The starting design is a 68-residue helical minibinder, modelled against a STAS domain-containing protein from Streptomyces.

Target: MDATKPIVLVIAGHLTPAEVPRFYEELYERLYGELAALPDDFGAAEVICEVGGLVRPNLAAVEVLARLRLDARRRGCRVRLRGAARELRLLLDLVGLGDMAL

Starting binder: MGNLSKEELKELLKWLAKHYGDEELEKVDNLTDEELEINAKMMEDYSPEDIERFAELLKEVAEKKRKQ

Co-folded model of the target and the binder:
């Protein structure tokens, strides 16, 4: 069923603070492309971010994820994280985003 | 971000968490020294301006959560 297929976004590598705007723009373009391919009244899509490939996750990664959650929610999409490292989950929890992690 | 004392790091984390509620603030108070070091390293590359930008984003996220 095409209606239940989640949108999967892969986030990998190590992000610096300077890379955040460019990296997020590219990530958003990928999300928007996936959403544009759906029927107009498709309802809430689920977005799964595969984050197990992050190297030394840091505040920049959390910033990208927080921005993604805001933008996806405006489109009625729920964002979930798969593969989050312990350090990443710890910081997400402290800033109120721990419910993103599966 | 230079070397913050444990007390300064806790204050920064509380400042970041304050928009979410008492539970997050309590979690900061209960961090072990090891967990504080982990958070310090995760924030090591952030300037004060980057921290301020992130804090404004968290404030917006918290506001949207209250509206649901």
């Amino acid at each position: 069923m095409d209606a239940t297929k989640p949108i999967v976004l892969v986030i990998a590598g190590h992000l610096t603070p300077a890379e955040v705007p460019r990296f997020y723009e590219e990530l958003y373009e990928r999300l928007y492309g996936e959403l544009a391919a759906l029927p107009d009244d498709f309802g809430a899509a689920e977005v799964i971010c595969e984050v197990g490939g992050l190297v030394r996750p840091n505040l920049a990664a959390v910033e990208v994820l927080a921005r993604l959650r805001l933008d996806a929610r405006r489109r009625g999409c729920r964002v979930r994280l798969r593969g989050a490292a312990r350090e990443l989950r710890l910081l997400l929890d402290l800033v109120g985003l721990g419910d993103m992690a599966l | 971000m230079g070397n913050l004392s444990k007390e300064e790091l806790k204050e920064l984390l509380k400042w970041l968490a304050k928009h979410y509620g008492d539970e997050e603030l309590e979690k900061v108070d209960n961090l072990t020294d090891e967990e504080l070091e982990i958070n310090a390293k995760m924030m090591e590359d952030y300037s004060p301006e980057d921290i301020e930008r992130f804090a404004e984003l968290l404030k917006e996220v918290a506001e949207k959560k209250r509206k649901q």

The binder's third helix lies on a greasy target patch that includes L59, L90 and L91. Its fourth helix runs past target V95 and along a more charged stretch carrying E63, R67, L70 and R74. All structures and outcomes here are computed predictions rather than measurements, and real binding may differ.

## Trial 1: M43F

Does M43F tighten or loosen the modelled complex?

Result: It loosens it.

Binder M43, in helix 3, rests against target L59. With phenylalanine there, the model cannot place the binder reliably. A rigid ring may fit poorly where flexible methionine can bend around the leucine, and M43 stays.

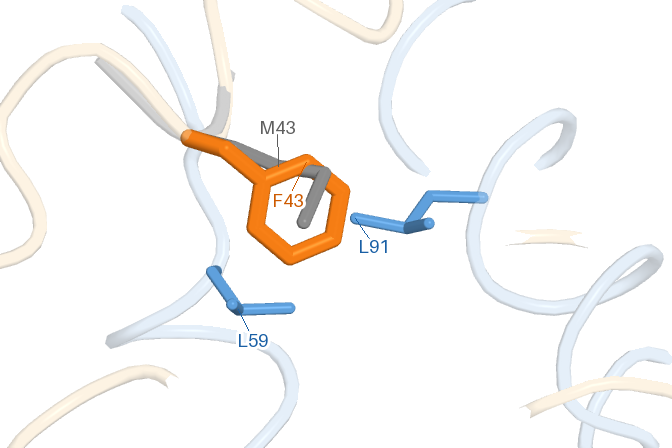
M43F overlaid on the earlier pose near target L59 and L91, with the old side chain gray, the new one orange and target residues blue. Here and below, any dashes link polar atoms that lie close in one sampled model; the text follows the consensus of the predictions, so the two can differ.

## Trial 2: L57N

What is the call on L57N: keep, cut or indifferent?

Result: Cut; predicted binding worsens.

Binder L57, in helix 4, lies against target E63, A66 and R67. Charged side chains have carbon stems that leucine can cover, which polar asparagine probably does less well. The variant's pose is too uncertain to confirm this.

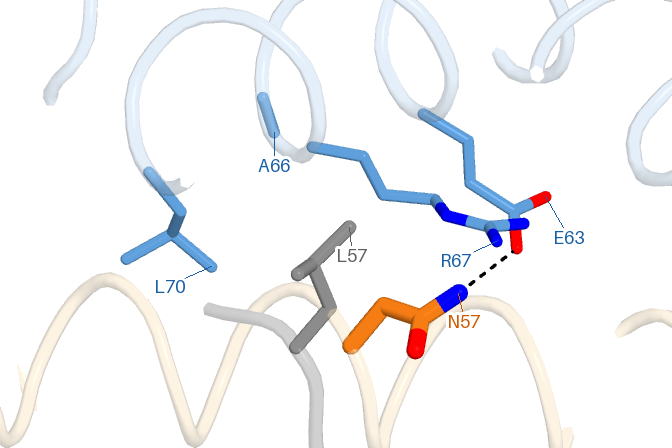
L57N beside target E63, A66, R67 and L70.

## Trial 3: K27Y

Is it true that the K27Y variant binds more poorly than the best design so far?

Result: Yes, it is predicted to bind far more poorly.

Binder K27, in helix 2, forms a salt bridge with target D93. Tyrosine has no positive charge to offer the aspartate, a plausible reason why no dependable pose emerges. The lysine stays.

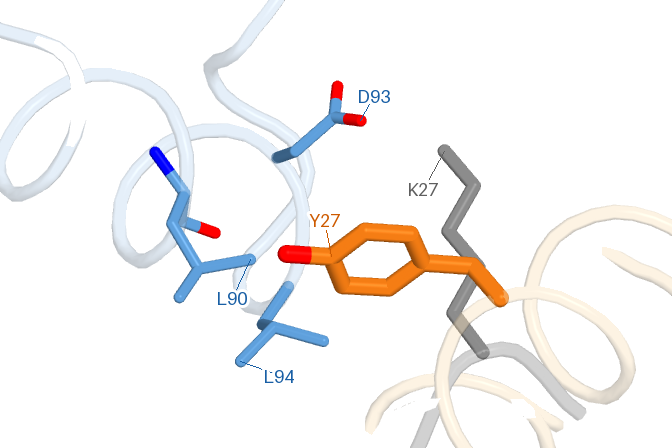
K27Y overlaid on the earlier pose, with target L90, D93 and L94.

## Trial 4: M42I

True or false: M42I strengthens binding to the target.

Result: False; predicted binding gets much weaker.

Binder M42, in helix 3, reaches among target P57, N58, E87, L88 and L91, while its backbone hydrogen-bonds to that of target L59. Isoleucine is shorter and branches early, so it may not span this site. Its placement is uncertain, and methionine is retained.

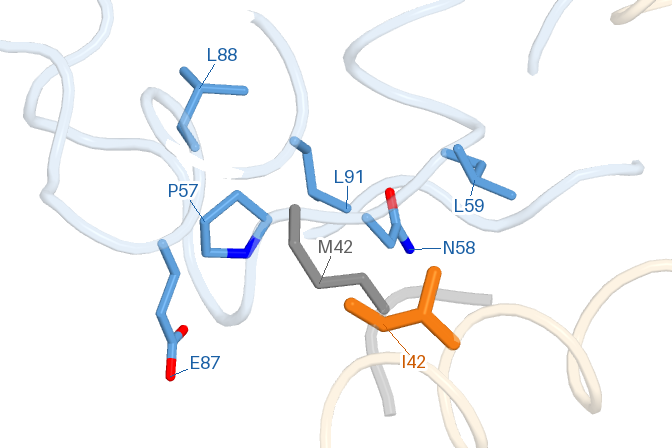
M42I among target P57, N58, L59, E87, L88 and L91.

## Trial 5: D50L

A quick check on D50L: gain, loss or wash?

Result: A large predicted loss.

Binder D50, in helix 4, only grazes target P17, yet leucine leaves the binder without a convincing docked position. The contacts do not explain the loss, and aspartate stays.

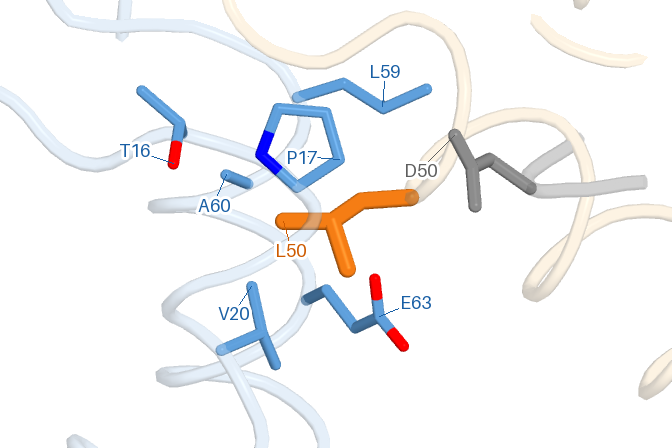
D50L overlaid on the earlier pose, near target P17, V20, L59 and E63.

## Trial 6: L31I

How would L31I change the binder's engagement with the target?

Result: It greatly weakens predicted engagement.

Binder L31 sits in the loop between helices 2 and 3 and leans on target L94. Isoleucine is just as greasy but gives no trustworthy pose, suggesting that the position of the branch matters. The starting design remains the best so far.

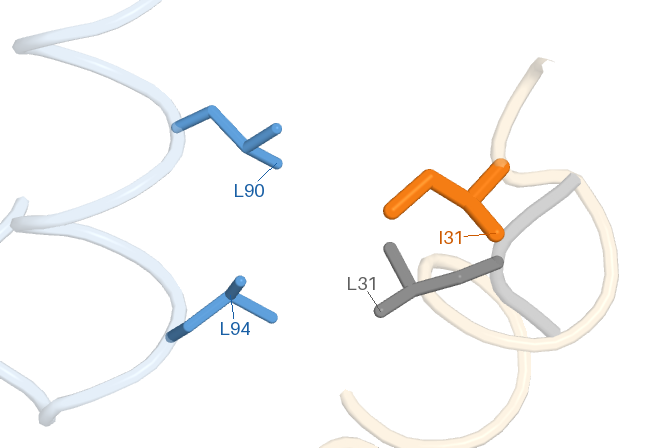
L31I next to target L90 and L94.

## Trial 7: A17V

In the model, does A17V tighten or loosen the complex?

Result: It tightens it, and the mutation is carried forward.

Binder A17, in helix 1, hardly reaches target L94, whereas valine settles against target V95. Binder L13 and V28 also come to rest on target L94, and binder Y20 gains a hydrogen bond to the backbone of target V95. Farther away, binder K64 and K65 no longer crowd the like charges of target R74 and R69. The extra hydrophobic bulk seems to seat this side of the binder better.

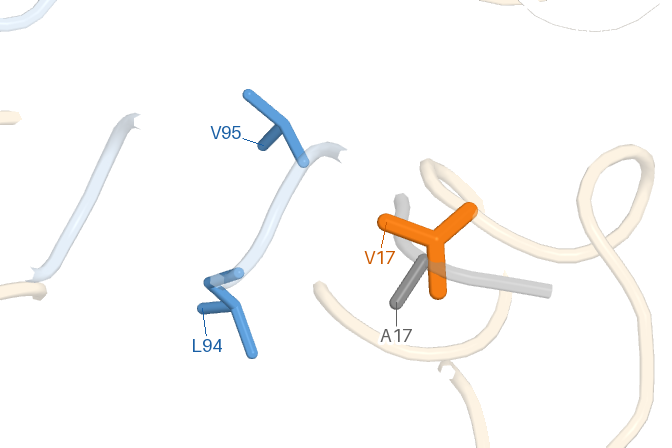
A17V beside target L94 and V95.

## Trial 8: L57D

Keep, cut or indifferent: where does L57D land?

Result: Cut; binding is expected to worsen.

Binder L57 now covers target E63, A66, R67 and L70. Aspartate makes a salt bridge with R67 but also brings its negative charge close to E63. Together with the asparagine variant, this suggests that hydrophobic cover is worth more here than a short polar group.

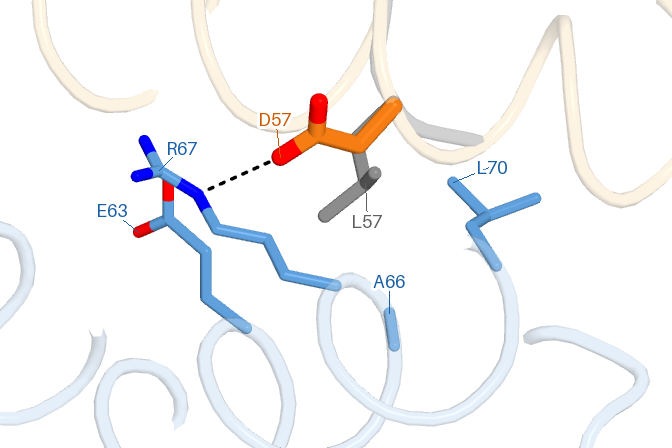
L57D facing target E63, A66, R67 and L70.

## Trial 9: E24V

Does the E24V variant bind more poorly than the best design so far?

Result: No, predicted binding is comparable.

Binder position 24, in helix 2, only brushes target L94 with either side chain, so valine apparently finds little to cover. Elsewhere, binder K64 again sits near the like charge of target R74. The mutation is not adopted.

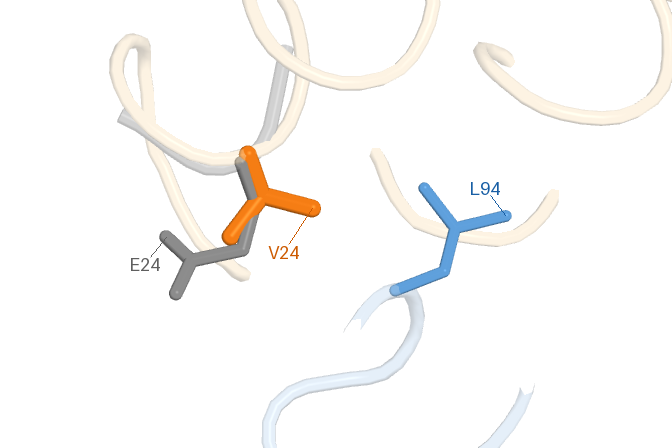
E24V near target L94.

## Trial 10: L13Y

True or false: L13Y strengthens binding.

Result: False; computed binding is far weaker.

Binder L13, in helix 1, touches target L94 in the best design so far. The tyrosine variant cannot be placed with confidence, perhaps because its larger ring and hydroxyl disrupt the close packing around that leucine. L13 stays.

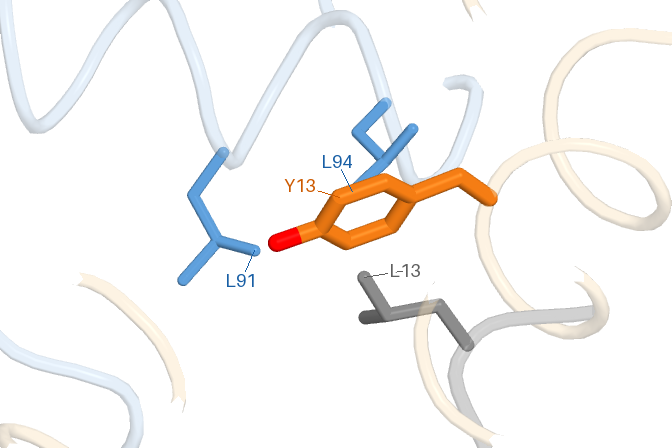
L13Y overlaid on the earlier pose, with target L91 and L94.

## Trial 11: E60K

Is E60K a gain, a loss or a wash?

Result: A large loss in predicted binding.

Binder E60, in helix 4, lies on target L70, and in the starting design it also pairs with target R74. Lysine yields no reliable pose. Repulsion from the arginines along this target helix is a likely cause, and glutamate is kept.

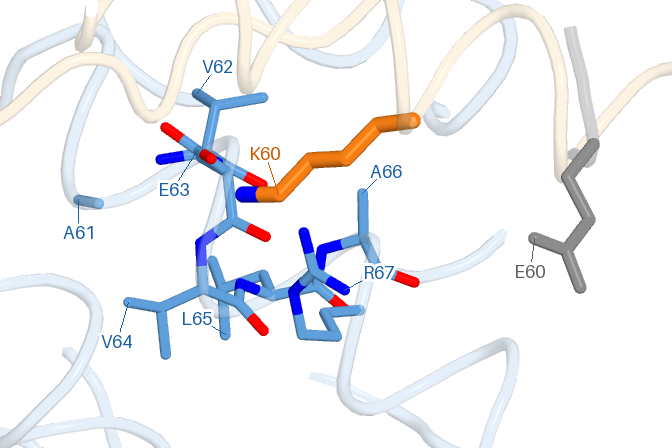
E60K overlaid on the earlier pose, with target residues A61 through R67.

## Trial 12: K64D

What would K64D do to the binder's engagement with the target?

Result: It strengthens modelled engagement and is carried forward alongside A17V.

Binder K64, in helix 4, rests against target L70. Aspartate preserves that contact and adds a salt bridge with target R73. A negative side chain probably suits this arginine-rich surface better than a positive one.

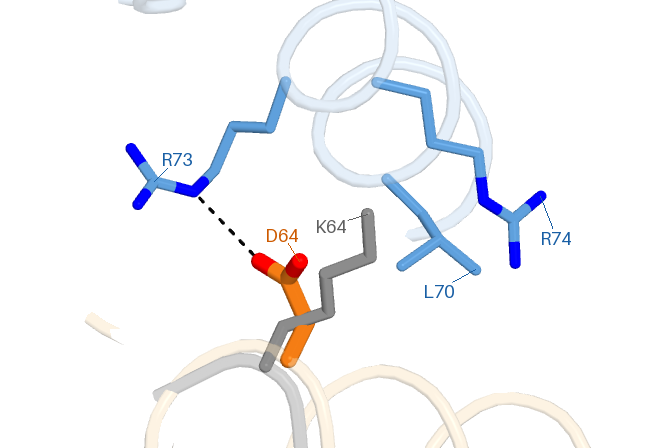
K64D beside target L70, R73 and R74.

## Trial 13: M42I

With A17V and K64D in place, does M42I tighten or loosen the modelled complex?

Result: It loosens it, so methionine stays.

This time the new contacts can be read. Binder I42 keeps target N58 and L91, touches target L59 and preserves the backbone hydrogen bond to it, but loses target P57, E87 and L88. A new hydrogen bond from binder Y46 to the backbone of target A60 does not appear to compensate. This supports the idea that methionine's reach matters.

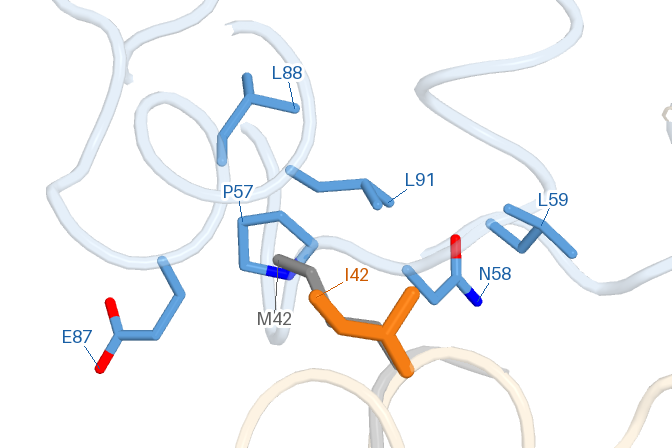
M42I with target P57, N58, L59, E87, L88 and L91.

## Trial 14: E34D

What is the verdict on E34D: keep, cut or indifferent?

Result: Indifferent; predicted binding is flat.

Binder E34, in helix 3, forms a salt bridge with target R86, while the shorter aspartate makes no lasting contact. Binder M42 also slips off target L88. Neither interaction seems to contribute much, and E34 is left in place.

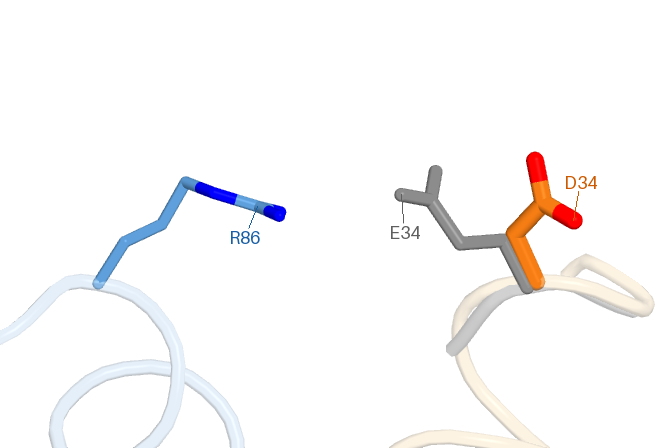
E34D near target R86.

## Trial 15: N39I

Is the N39I variant a poorer binder than the best design so far?

Result: No, it is predicted to bind more strongly, and the mutation is kept.

Binder N39, in helix 3, only skims target L90, L91 and L94. Isoleucine presses against L90, although binder M42 loses touch with target P57 and L88. Replacing a polar amide beside these leucines with hydrocarbon probably outweighs those losses.

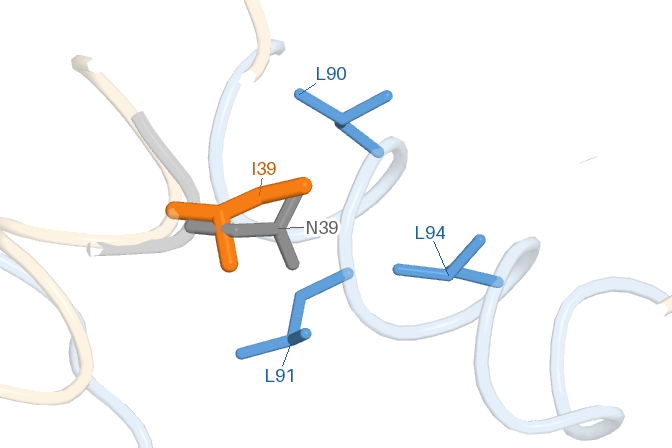
N39I beside target L90, L91 and L94.

## Trial 16: L58M

True or false: L58M strengthens binding to the target.

Result: False; predicted binding is essentially unchanged.

At binder position 58, in helix 4, leucine and methionine both sit against target V95, so either seems to supply the needed cover. The salt bridge between binder E60 and target R74 disappears without an evident cost. Leucine is retained.

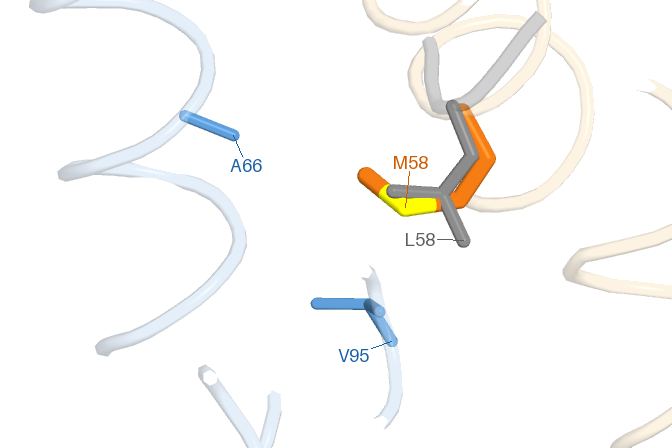
L58M with target A66 and V95.

## What this target wants

The best design overall combines A17V, N39I and K64D, and is predicted to bind far better than the start, with a confidently modelled interface.

Final binder: MGNLSKEELKELLKWLVKHYGDEELEKVDNLTDEELEIIAKMMEDYSPEDIERFAELLKEVAEDKRKQ

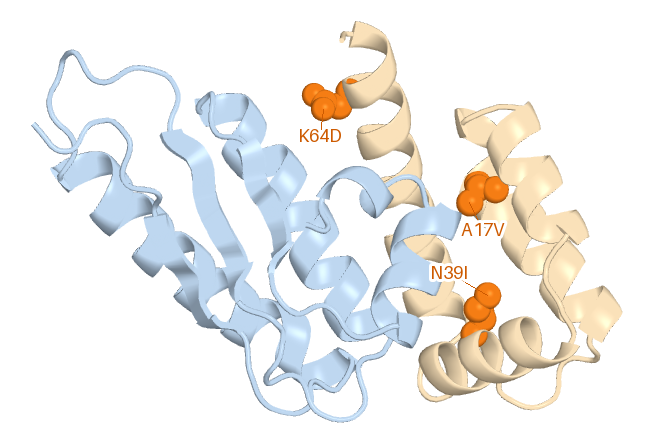
The whole final complex, with the target pale blue, the binder pale orange and side chains that differ from the start as orange spheres.

The predictions favor closely fitted hydrophobic side chains over target L90, L94 and V95. Binder I38 and I39 cover L90; L13, V28 and L31 surround L94; and V17, Y20, F54 and L58 meet V95. Near target L59, they favor long, flexible methionines at binder positions 42 and 43, with the rings of binder Y46 and F54 alongside. Binder position 57 does better with leucine than with asparagine or aspartate.

Around this core, they favor complementary charges: binder K27 opposite target D93, binder R53 opposite target E63, and acidic binder E60 and D64 facing target R67, R73 and R74.

The binder changes to avoid, by these predictions, are aromatic rings at 13, 27 and 43, isoleucine at 31 and 42, a positive charge at 60 or 64, and leucine in place of D50. Positions 24, 34 and 58 tolerate the substitutions tried, with no expected gain.